Designing an antibody Fv against cysteine dioxygenase

How can an antibody grip a surface of loops, where hydrophobic side chains lie among charges and exposed backbone? It must cover the greasy parts without burying polar groups that have no partner. That is the problem posed by this site on cysteine dioxygenase from Streptomyces massasporeus. All structures and binding outcomes here come from computation rather than measurement.

Target sequence: MAPPQEHPGTVAEFVGLARSLAADRSQWEHLVRYDAAGRWYHRLRAGPGYEVWLLTWVPGQGSGLHNHGRSSGVLTVLAGTLTERTDVGRRVLRPGAQRVFAPGSVHQIDNDTLQPAVSLHVYHPALTPMPTHPAAHGEAHTQPGPVTA

Starting design: VH: DVQLQESGPSLVKPSQTLSLTCSVTGDSITSDSWSWIRKFPGNRLEYMGYVDFDGDTYYNPSLKSRISITRDTSKNQYYLDLNSVTTEDTATYYCANDDHGYWGQGTLVTVSA VL: DIVLTQSPATLSVTPGNSVSLSCRASQSISLILHWYQQKSHESPRLLIKAADILESGIPSRFSGSGSGTDFTLSINSVETEDFGMYFCQQSFKYPYTFGGGTKLEIK

Backbone model:
Amino acid sequence: MAPPQEHPGTVAEFVGLARSLAADRSQWEHLVRYDAAGRWYHRLRAGPGYEVWLLTWVPGQGSGLHNHGRSSGVLTVLAGTLTERTDVGRRVLRPGAQRVFAPGSVHQIDNDTLQPAVSLHVYHPALTPMPTHPAAHGEAHTQPGPVTA
Amino acid sequence: DVQLQESGPSLVKPSQTLSLTCSVTGDSITSDSWSWIRKFPGNRLEYMGYVDFDGDTYYNPSLKSRISITRDTSKNQYYLDLNSVTTEDTATYYCANDDHGYWGQGTLVTVSA
Amino acid sequence: DIVLTQSPATLSVTPGNSVSLSCRASQSISLILHWYQQKSHESPRLLIKAADILESGIPSRFSGSGSGTDFTLSINSVETEDFGMYFCQQSFKYPYTFGGGTKLEIK
Repeated sequence: MAPPQEHPGTVAEFVGLARSLAADRSQWEHLVRYDAAGRWYHRLRAGPGYEVWLLTWVPGQGSGLHNHGRSSGVLTVLAGTLTERTDVGRRVLRPGAQRVFAPGSVHQIDNDTLQPAVSLHVYHPALTPMPTHPAAHGEAHTQPGPVTA
Repeated sequence: DVQLQESGPSLVKPSQTLSLTCSVTGDSITSDSWSWIRKFPGNRLEYMGYVDFDGDTYYNPSLKSRISITRDTSKNQYYLDLNSVTTEDTATYYCANDDHGYWGQGTLVTVSA
Repeated sequence: DIVLTQSPATLSVTPGNSVSLSCRASQSISLILHWYQQKSHESPRLLIKAADILESGIPSRFSGSGSGTDFTLSINSVETEDFGMYFCQQSFKYPYTFGGGTKLEIK
């Protein structure tokens, strides 16, 4: 008995990883950028069977209604405030809030406030294909934004 | 809808503490970040600080140790205390919520001997 | 602190004409700039959020544009109720700061 390497961790371990990264602002704060054309995102880490992404949300930006396909996700708010919307209602997510998403779950994330927001996302397995935006600071990726985020 | 209303004295003597109350209706003060902003003669605006949904505070460094913002969730009110005022603190004081941009009517406070 | 510079300080216009008001930031603030209107003895009123999003209930003659450091508020066909003070505000970085304002007045 051994779990495949493509799924080496547990949800609890990914929640812990996200919490640890969130608590140490030196790991992410200097990387934060904002993109007027769409959500800015940056991959902080790629590990066996998972990825960690940093996203920013200027006021008015949102994910659109979507699901995560075959990936589970851990969303952690690092700064500012986000609103999650589902068919049963809405939830306000403030700094330190964490949400765990099962594969196939459907939601929409928006920044409904006048302040910027920053979030950390752990996906397992990794998203395929990878979401991209027009190049900023020399990285070119395929449009449009996250397929499952 | 959310409404904010300032109250307190309109005249304060130099060296005293300026104390104001903001009464909030239409929402709980635990649901947003709540700030104080002042407008000086000549229309210059200054963000003074906030108290957030968890009760944590931020104070503009320009006011340093003179400012205190507190709240009473049972009364749905939050408060400004500004210590050791001078005539330069004469301004119209506003309470506001930061997330959605609603402001009170403002209250003029004159600091005069 | 991020400095917001508004120009002109005063803008005189005949009702029916269109105007543009400028706000310039001392460093990039992305889209995180808001426009307020304040008439005498009234609360400031949010007009435009995040550079170009019209606040609910604001007439469509108001619009905003810009990103980074240069922002514009436009009023198409100014009406008599539009006269008053206009100021921009950034919420990109604490402390939040405001422009010095533009007074819109009848010509």

Numbering is sequential along each chain and follows no antibody scheme. Binder residues are marked VH or VL, and all others belong to the target. The starting design is the first lead, and each new design is made from the current lead and compared with it.

1. What does VL serine 91 to leucine do? This CDR-L3 serine hydrogen-bonds to the backbone of target Leu114. The substitution is predicted to diminish binding greatly, and the lead stands. No reliable pose emerges, so the new contacts are unknown, but leucine has no hydroxyl to continue that bond.

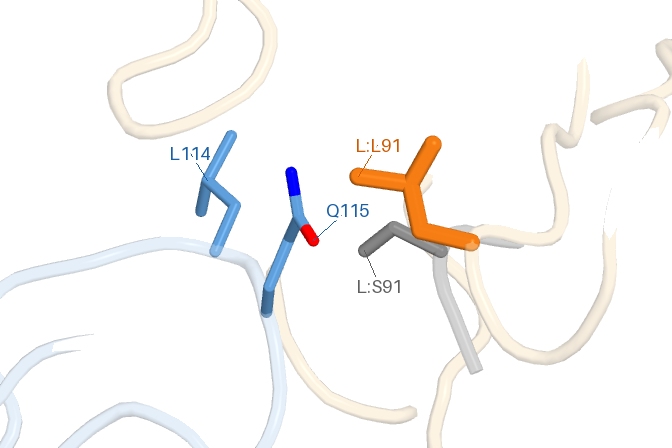
VL serine 91 to leucine near target Leu114 and Gln115, with the old side chain gray, the new one orange and the target's residues blue. Each close-up shows one of several predicted models, with close polar atoms joined by dashes; only those that persist from model to model count as bonds in the text.

2. How does VH histidine 100 to isoleucine fare? The histidine, in CDR-H3, only grazes Asp112 and Leu114. The design is inferior by the score and is set aside. Its placement on the target is uncertain, though a branched hydrocarbon may be a poor neighbor for the charged Asp112.

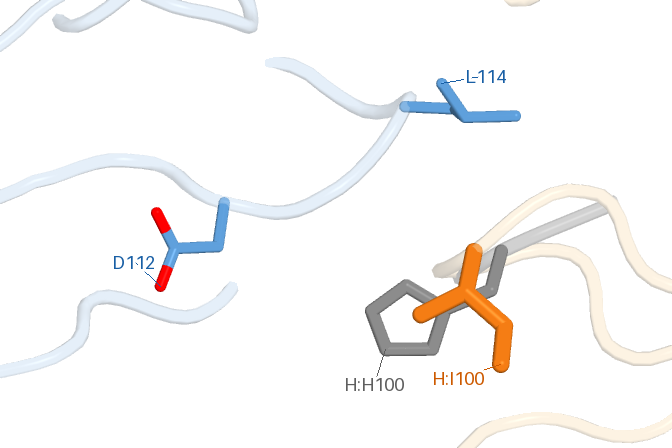
VH histidine 100 to isoleucine, with target Asp112 and Leu114.

3. What follows from VL leucine 31 to threonine? In CDR-L1, the leucine rests against Ala36 and Val58. The substitution is predicted to boost binding, and this design becomes the current lead. Threonine keeps Ala36 and lets go of Val58. Contacts alone do not explain the gain, but a smaller, more polar residue may sit more comfortably here.

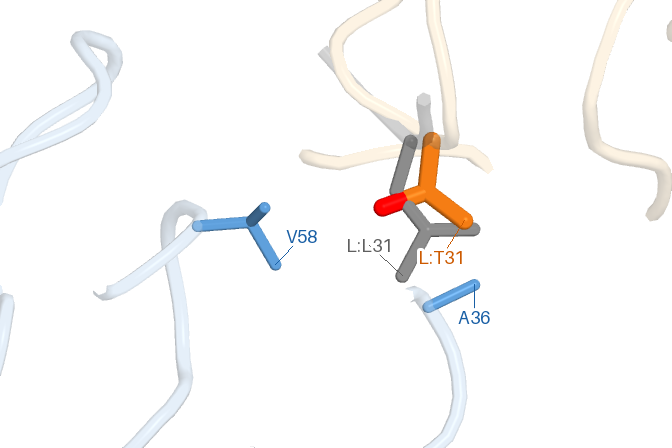
VL leucine 31 to threonine, with target Ala36 and Val58.

4. What about VL serine 91 to tyrosine, again replacing the hydrogen-bond partner of the Leu114 backbone? This is computed to be strongly unfavorable, so the serine stays. Tyrosine lies against Leu114 and Gln115 without making the bond, and VL Tyr96 stops packing on Gln115. The ring probably crowds its neighbors and holds its hydroxyl too far out to stand in for serine's.

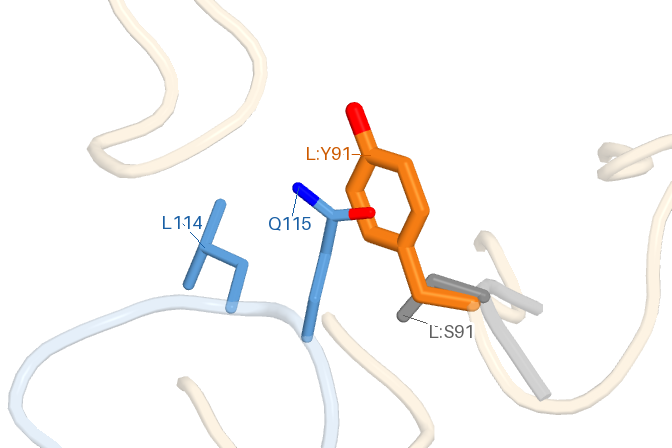
VL serine 91 to tyrosine, with target Leu114 and Gln115.

5. Does VH histidine 100 to threonine matter, given how lightly the histidine meets Asp112 and Leu114? It is expected to hurt binding and is not kept. Threonine brushes only Leu114, and the backbone hydrogen bond from VH Ser31 to Arg94 disappears. Since isoleucine also falls short, histidine's ring may suit this spot better than a side chain that branches next to the backbone.

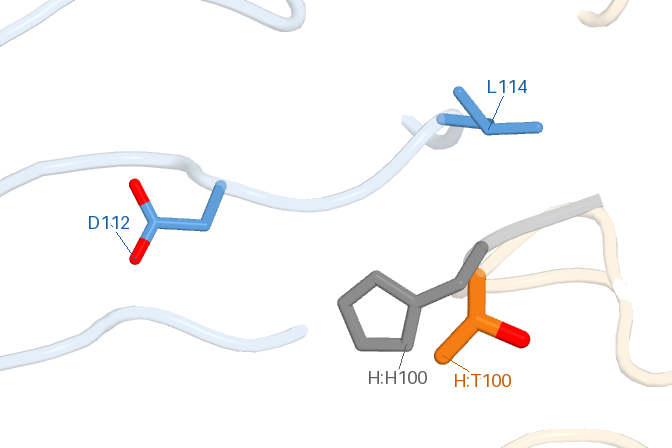
VH histidine 100 to threonine, with target Asp112 and Leu114.

6. What happens with VH aspartate 99 to glycine? In the current lead, this CDR-H3 residue packs against Thr113, hydrogen-bonds to Gln115 and forms a backbone-to-backbone hydrogen bond with Leu114. Predicted binding is essentially unchanged, and the lead remains. Glycine retains only the backbone bond, which suggests that the main chain matters more here than the side chain.

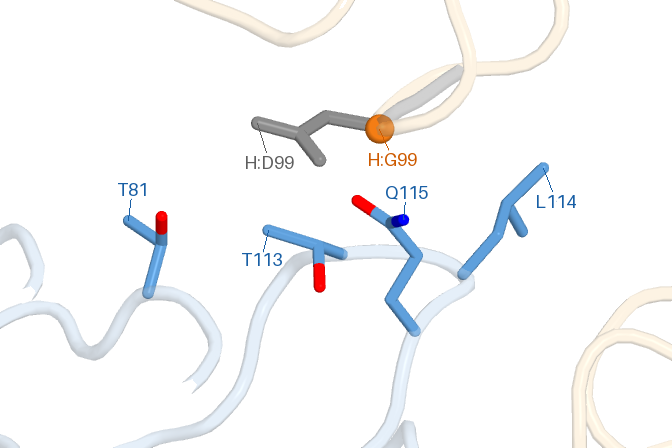
VH aspartate 99 to glycine, with target Thr81, Thr113, Leu114 and Gln115.

7. How do VH phenylalanine 53 to methionine, VH aspartate 99 to glutamate and VL tyrosine 96 to arginine act together? The CDR-H2 phenylalanine covers Arg94 and Pro95, the aspartate engages Thr113 through Gln115, and the CDR-L3 tyrosine packs on Gln115 and hydrogen-bonds to it. The design is far inferior by the score and is dropped. VH Met53 keeps the same partners, VH Glu99 trades the Gln115 hydrogen bond for packing, and VL Arg96 bonds to Gln115 without packing. Replacing flat rings with flexible chains may be costly, but no single substitution can be blamed.

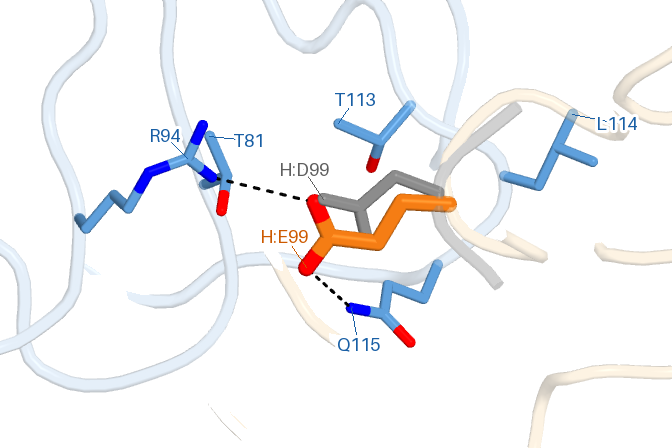
VH aspartate 99 to glutamate, with target Thr81, Arg94, Thr113, Leu114 and Gln115.

8. What comes of combining VL serine 30 to leucine, VL threonine 31 to isoleucine and VL alanine 50 to leucine? The CDR-L1 serine skims Tyr34, Ala36 and Val58, the threonine touches Ala36, and the CDR-L2 alanine sits against Pro59. The set is predicted to diminish binding sharply and is discarded. VL Leu30 meets Tyr34, VL Ile31 meets Val58, and VL Leu50 spans Pro59 and Leu114, but the pose shifts. Although VH Asp54 gains a salt bridge to Arg94, VH loses its hydrogen bond to that residue and its packing on Pro95 and Thr113. The combined bulk may push the Fv out of register.

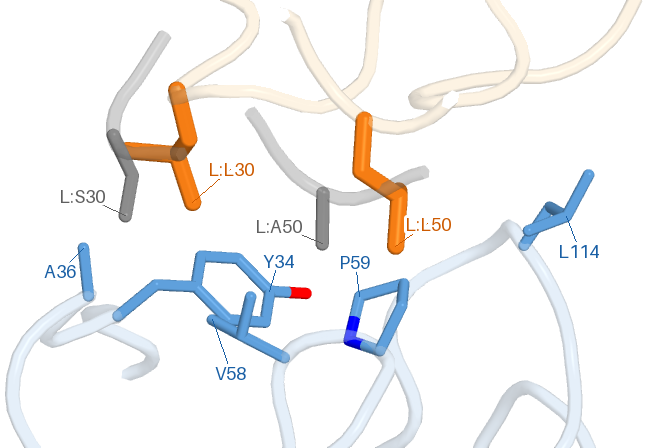
VL serine 30 to leucine and VL alanine 50 to leucine, with target Tyr34, Ala36, Val58, Pro59 and Leu114.

9. What is the effect of VL serine 30 to isoleucine alone? The serine makes only glancing contact with Tyr34, Ala36 and Val58. The substitution is computed to be favorable and joins VL Thr31 in the current lead. Isoleucine packs against Tyr34 and Ala36, probably covering a hydrophobic patch that serine is too small and polar to use.

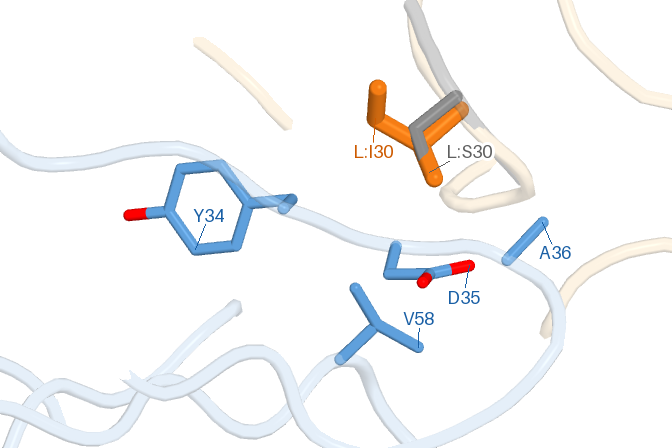
VL serine 30 to isoleucine, with target Tyr34, Asp35, Ala36 and Val58.

10. Where do VH serine 31 to tyrosine, VL isoleucine 30 to leucine and VL tyrosine 96 to asparagine take the design? The CDR-H1 serine bonds to Arg94 through backbone, the isoleucine covers Tyr34 and Ala36, and the tyrosine leans on Gln115. Together they are expected to hurt, and none is carried forward. VH Tyr31 packs on Arg94 without the hydrogen bond, VL Leu30 keeps the same partners, and VL Asn96 hardly reaches Gln115. VL Lys49 gains a bond to the Asp112 backbone, while VL Thr31 leaves Ala36. The losses may outweigh the gains, though the individual effects cannot be separated.

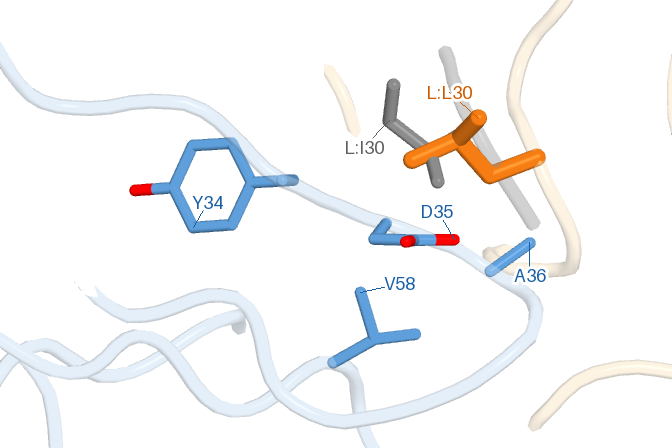
VL isoleucine 30 to leucine, with target Tyr34, Asp35, Ala36 and Val58.

11. Does VH aspartate 32 to threonine make a difference? This CDR-H1 aspartate lies at the fringe of Arg94. The design is about level by the score, so the lead is retained. Threonine makes no lasting target contact, and the lost charge was probably contributing little.

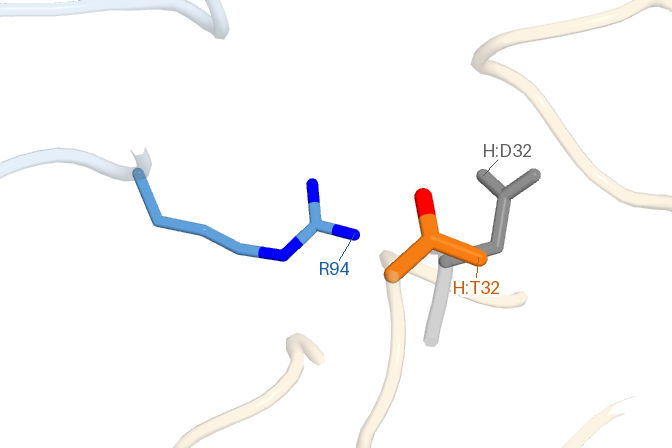
VH aspartate 32 to threonine, with target Arg94.

12. How does VL serine 91 to leucine behave now that VL Ile30 and VL Thr31 are present? The serine still bonds to the Leu114 backbone. The substitution is predicted to diminish binding and is again left out. This time leucine is seen packing on Leu114 and Gln115. As with tyrosine, added packing apparently cannot repay the loss of a small, well-placed hydroxyl.

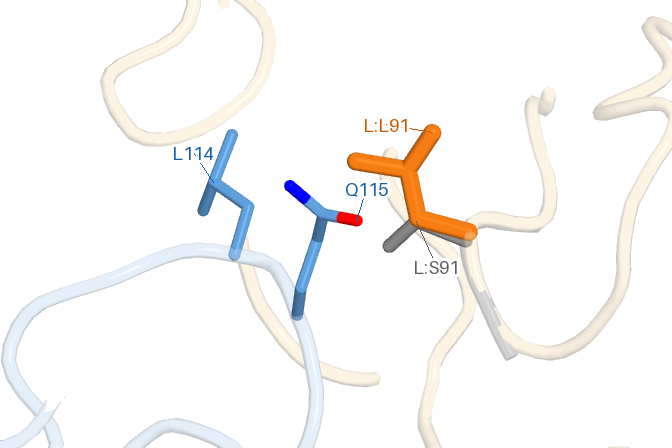
VL serine 91 to leucine, with target Leu114 and Gln115.

13. What does VH aspartate 99 to glutamine change? In the current lead, the aspartate forms a salt bridge with Arg94 alongside its Thr113 packing and Leu114 backbone bond. The computed effect is neutral, and the lead holds. Glutamine exchanges the salt bridge for a hydrogen bond to Thr81 and keeps the rest, while VL Tyr96 stops packing on Gln115. As with glycine, the surviving backbone bond may explain the tolerance.

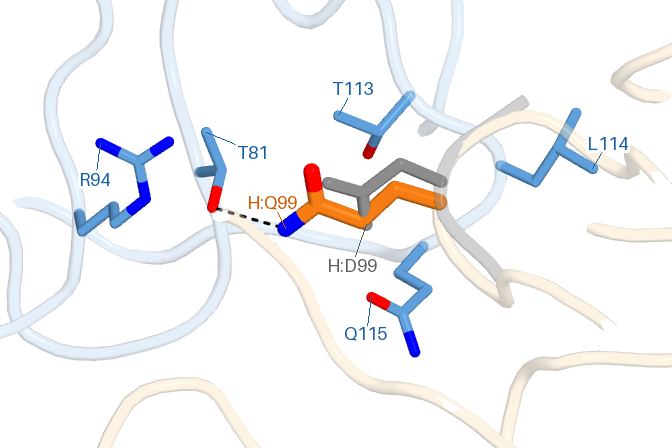
VH aspartate 99 to glutamine, with target Thr81, Arg94, Thr113, Leu114 and Gln115.

14. What results from VH aspartate 32 to asparagine, VH aspartate 99 to glutamate and VL tyrosine 96 to serine? VH Asp32 grazes Arg94, VH Asp99 engages Arg94, Thr113 and Leu114, and VL Tyr96 rests on Gln115. The combination is expected to help and becomes the current lead. VH Asn32 and VH Glu99 preserve the earlier contacts, while VL Ser96 has no steady partner. VH His100 now packs against Asp112, and VL Leu46 leaves Leu114. CDR-H3 may settle more snugly, but the credit belongs to the set, especially as VH Glu99 also appears in the unfavorable design 7.

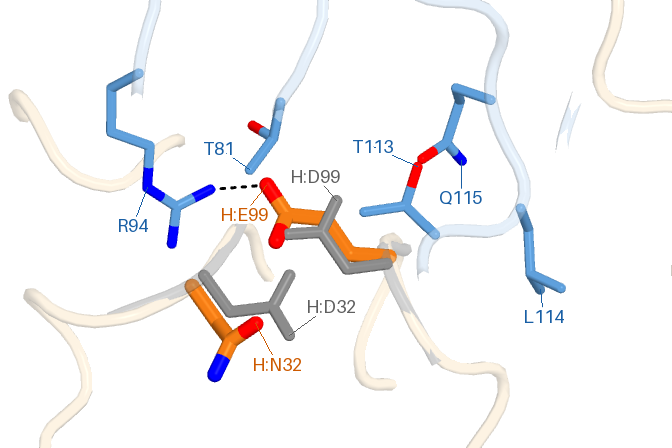
VH aspartate 99 to glutamate and VH aspartate 32 to asparagine, with target Thr81, Arg94, Thr113, Leu114 and Gln115.

Design 14 is the best overall, carrying VH Asn32, VH Glu99, VL Ile30, VL Thr31 and VL Ser96. It is far superior to the starting design by the score, and its interface is modelled with confidence.

Final design: VH: DVQLQESGPSLVKPSQTLSLTCSVTGDSITSNSWSWIRKFPGNRLEYMGYVDFDGDTYYNPSLKSRISITRDTSKNQYYLDLNSVTTEDTATYYCANDEHGYWGQGTLVTVSA VL: DIVLTQSPATLSVTPGNSVSLSCRASQSIITILHWYQQKSHESPRLLIKAADILESGIPSRFSGSGSGTDFTLSINSVETEDFGMYFCQQSFKYPSTFGGGTKLEIK

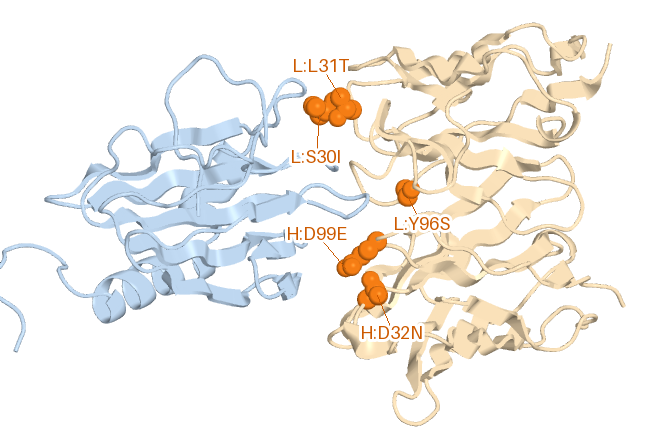
The whole final complex, with the target pale blue, the binder pale orange and the side chains that differ from the start as orange spheres.

What does this target want? The predictions favor a binder that satisfies the backbone of the loop from Asp112 to Gln115. Leu114 is central, with hydrogen bonds from VL Ser91, VL His34 and the main chain of VH residue 99, whose side chain can vary. VL Lys49 and VH Asp98 add bonds on either side, and histidine is preferred at VH position 100, beside Asp112 and Thr113.

On the hydrophobic patch of Tyr34, Ala36, Val58 and Pro59, the predictions favor isoleucine at VL position 30 next to a modest threonine at 31. VL Ile32, VL Ala50 and VL Phe92 complete the cover. Arg94 is held by the ring of VH Phe53, a backbone bond from VH Ser31 and a salt bridge from VH Glu99, although a charge at that position appears optional.

The predictions argue against bulky residues at VL position 91, isoleucine or threonine at VH position 100, and enlarging VL positions 30, 31 and 50 all at once. Extra packing looks useful where it fills open space and leaves the backbone hydrogen bonds intact.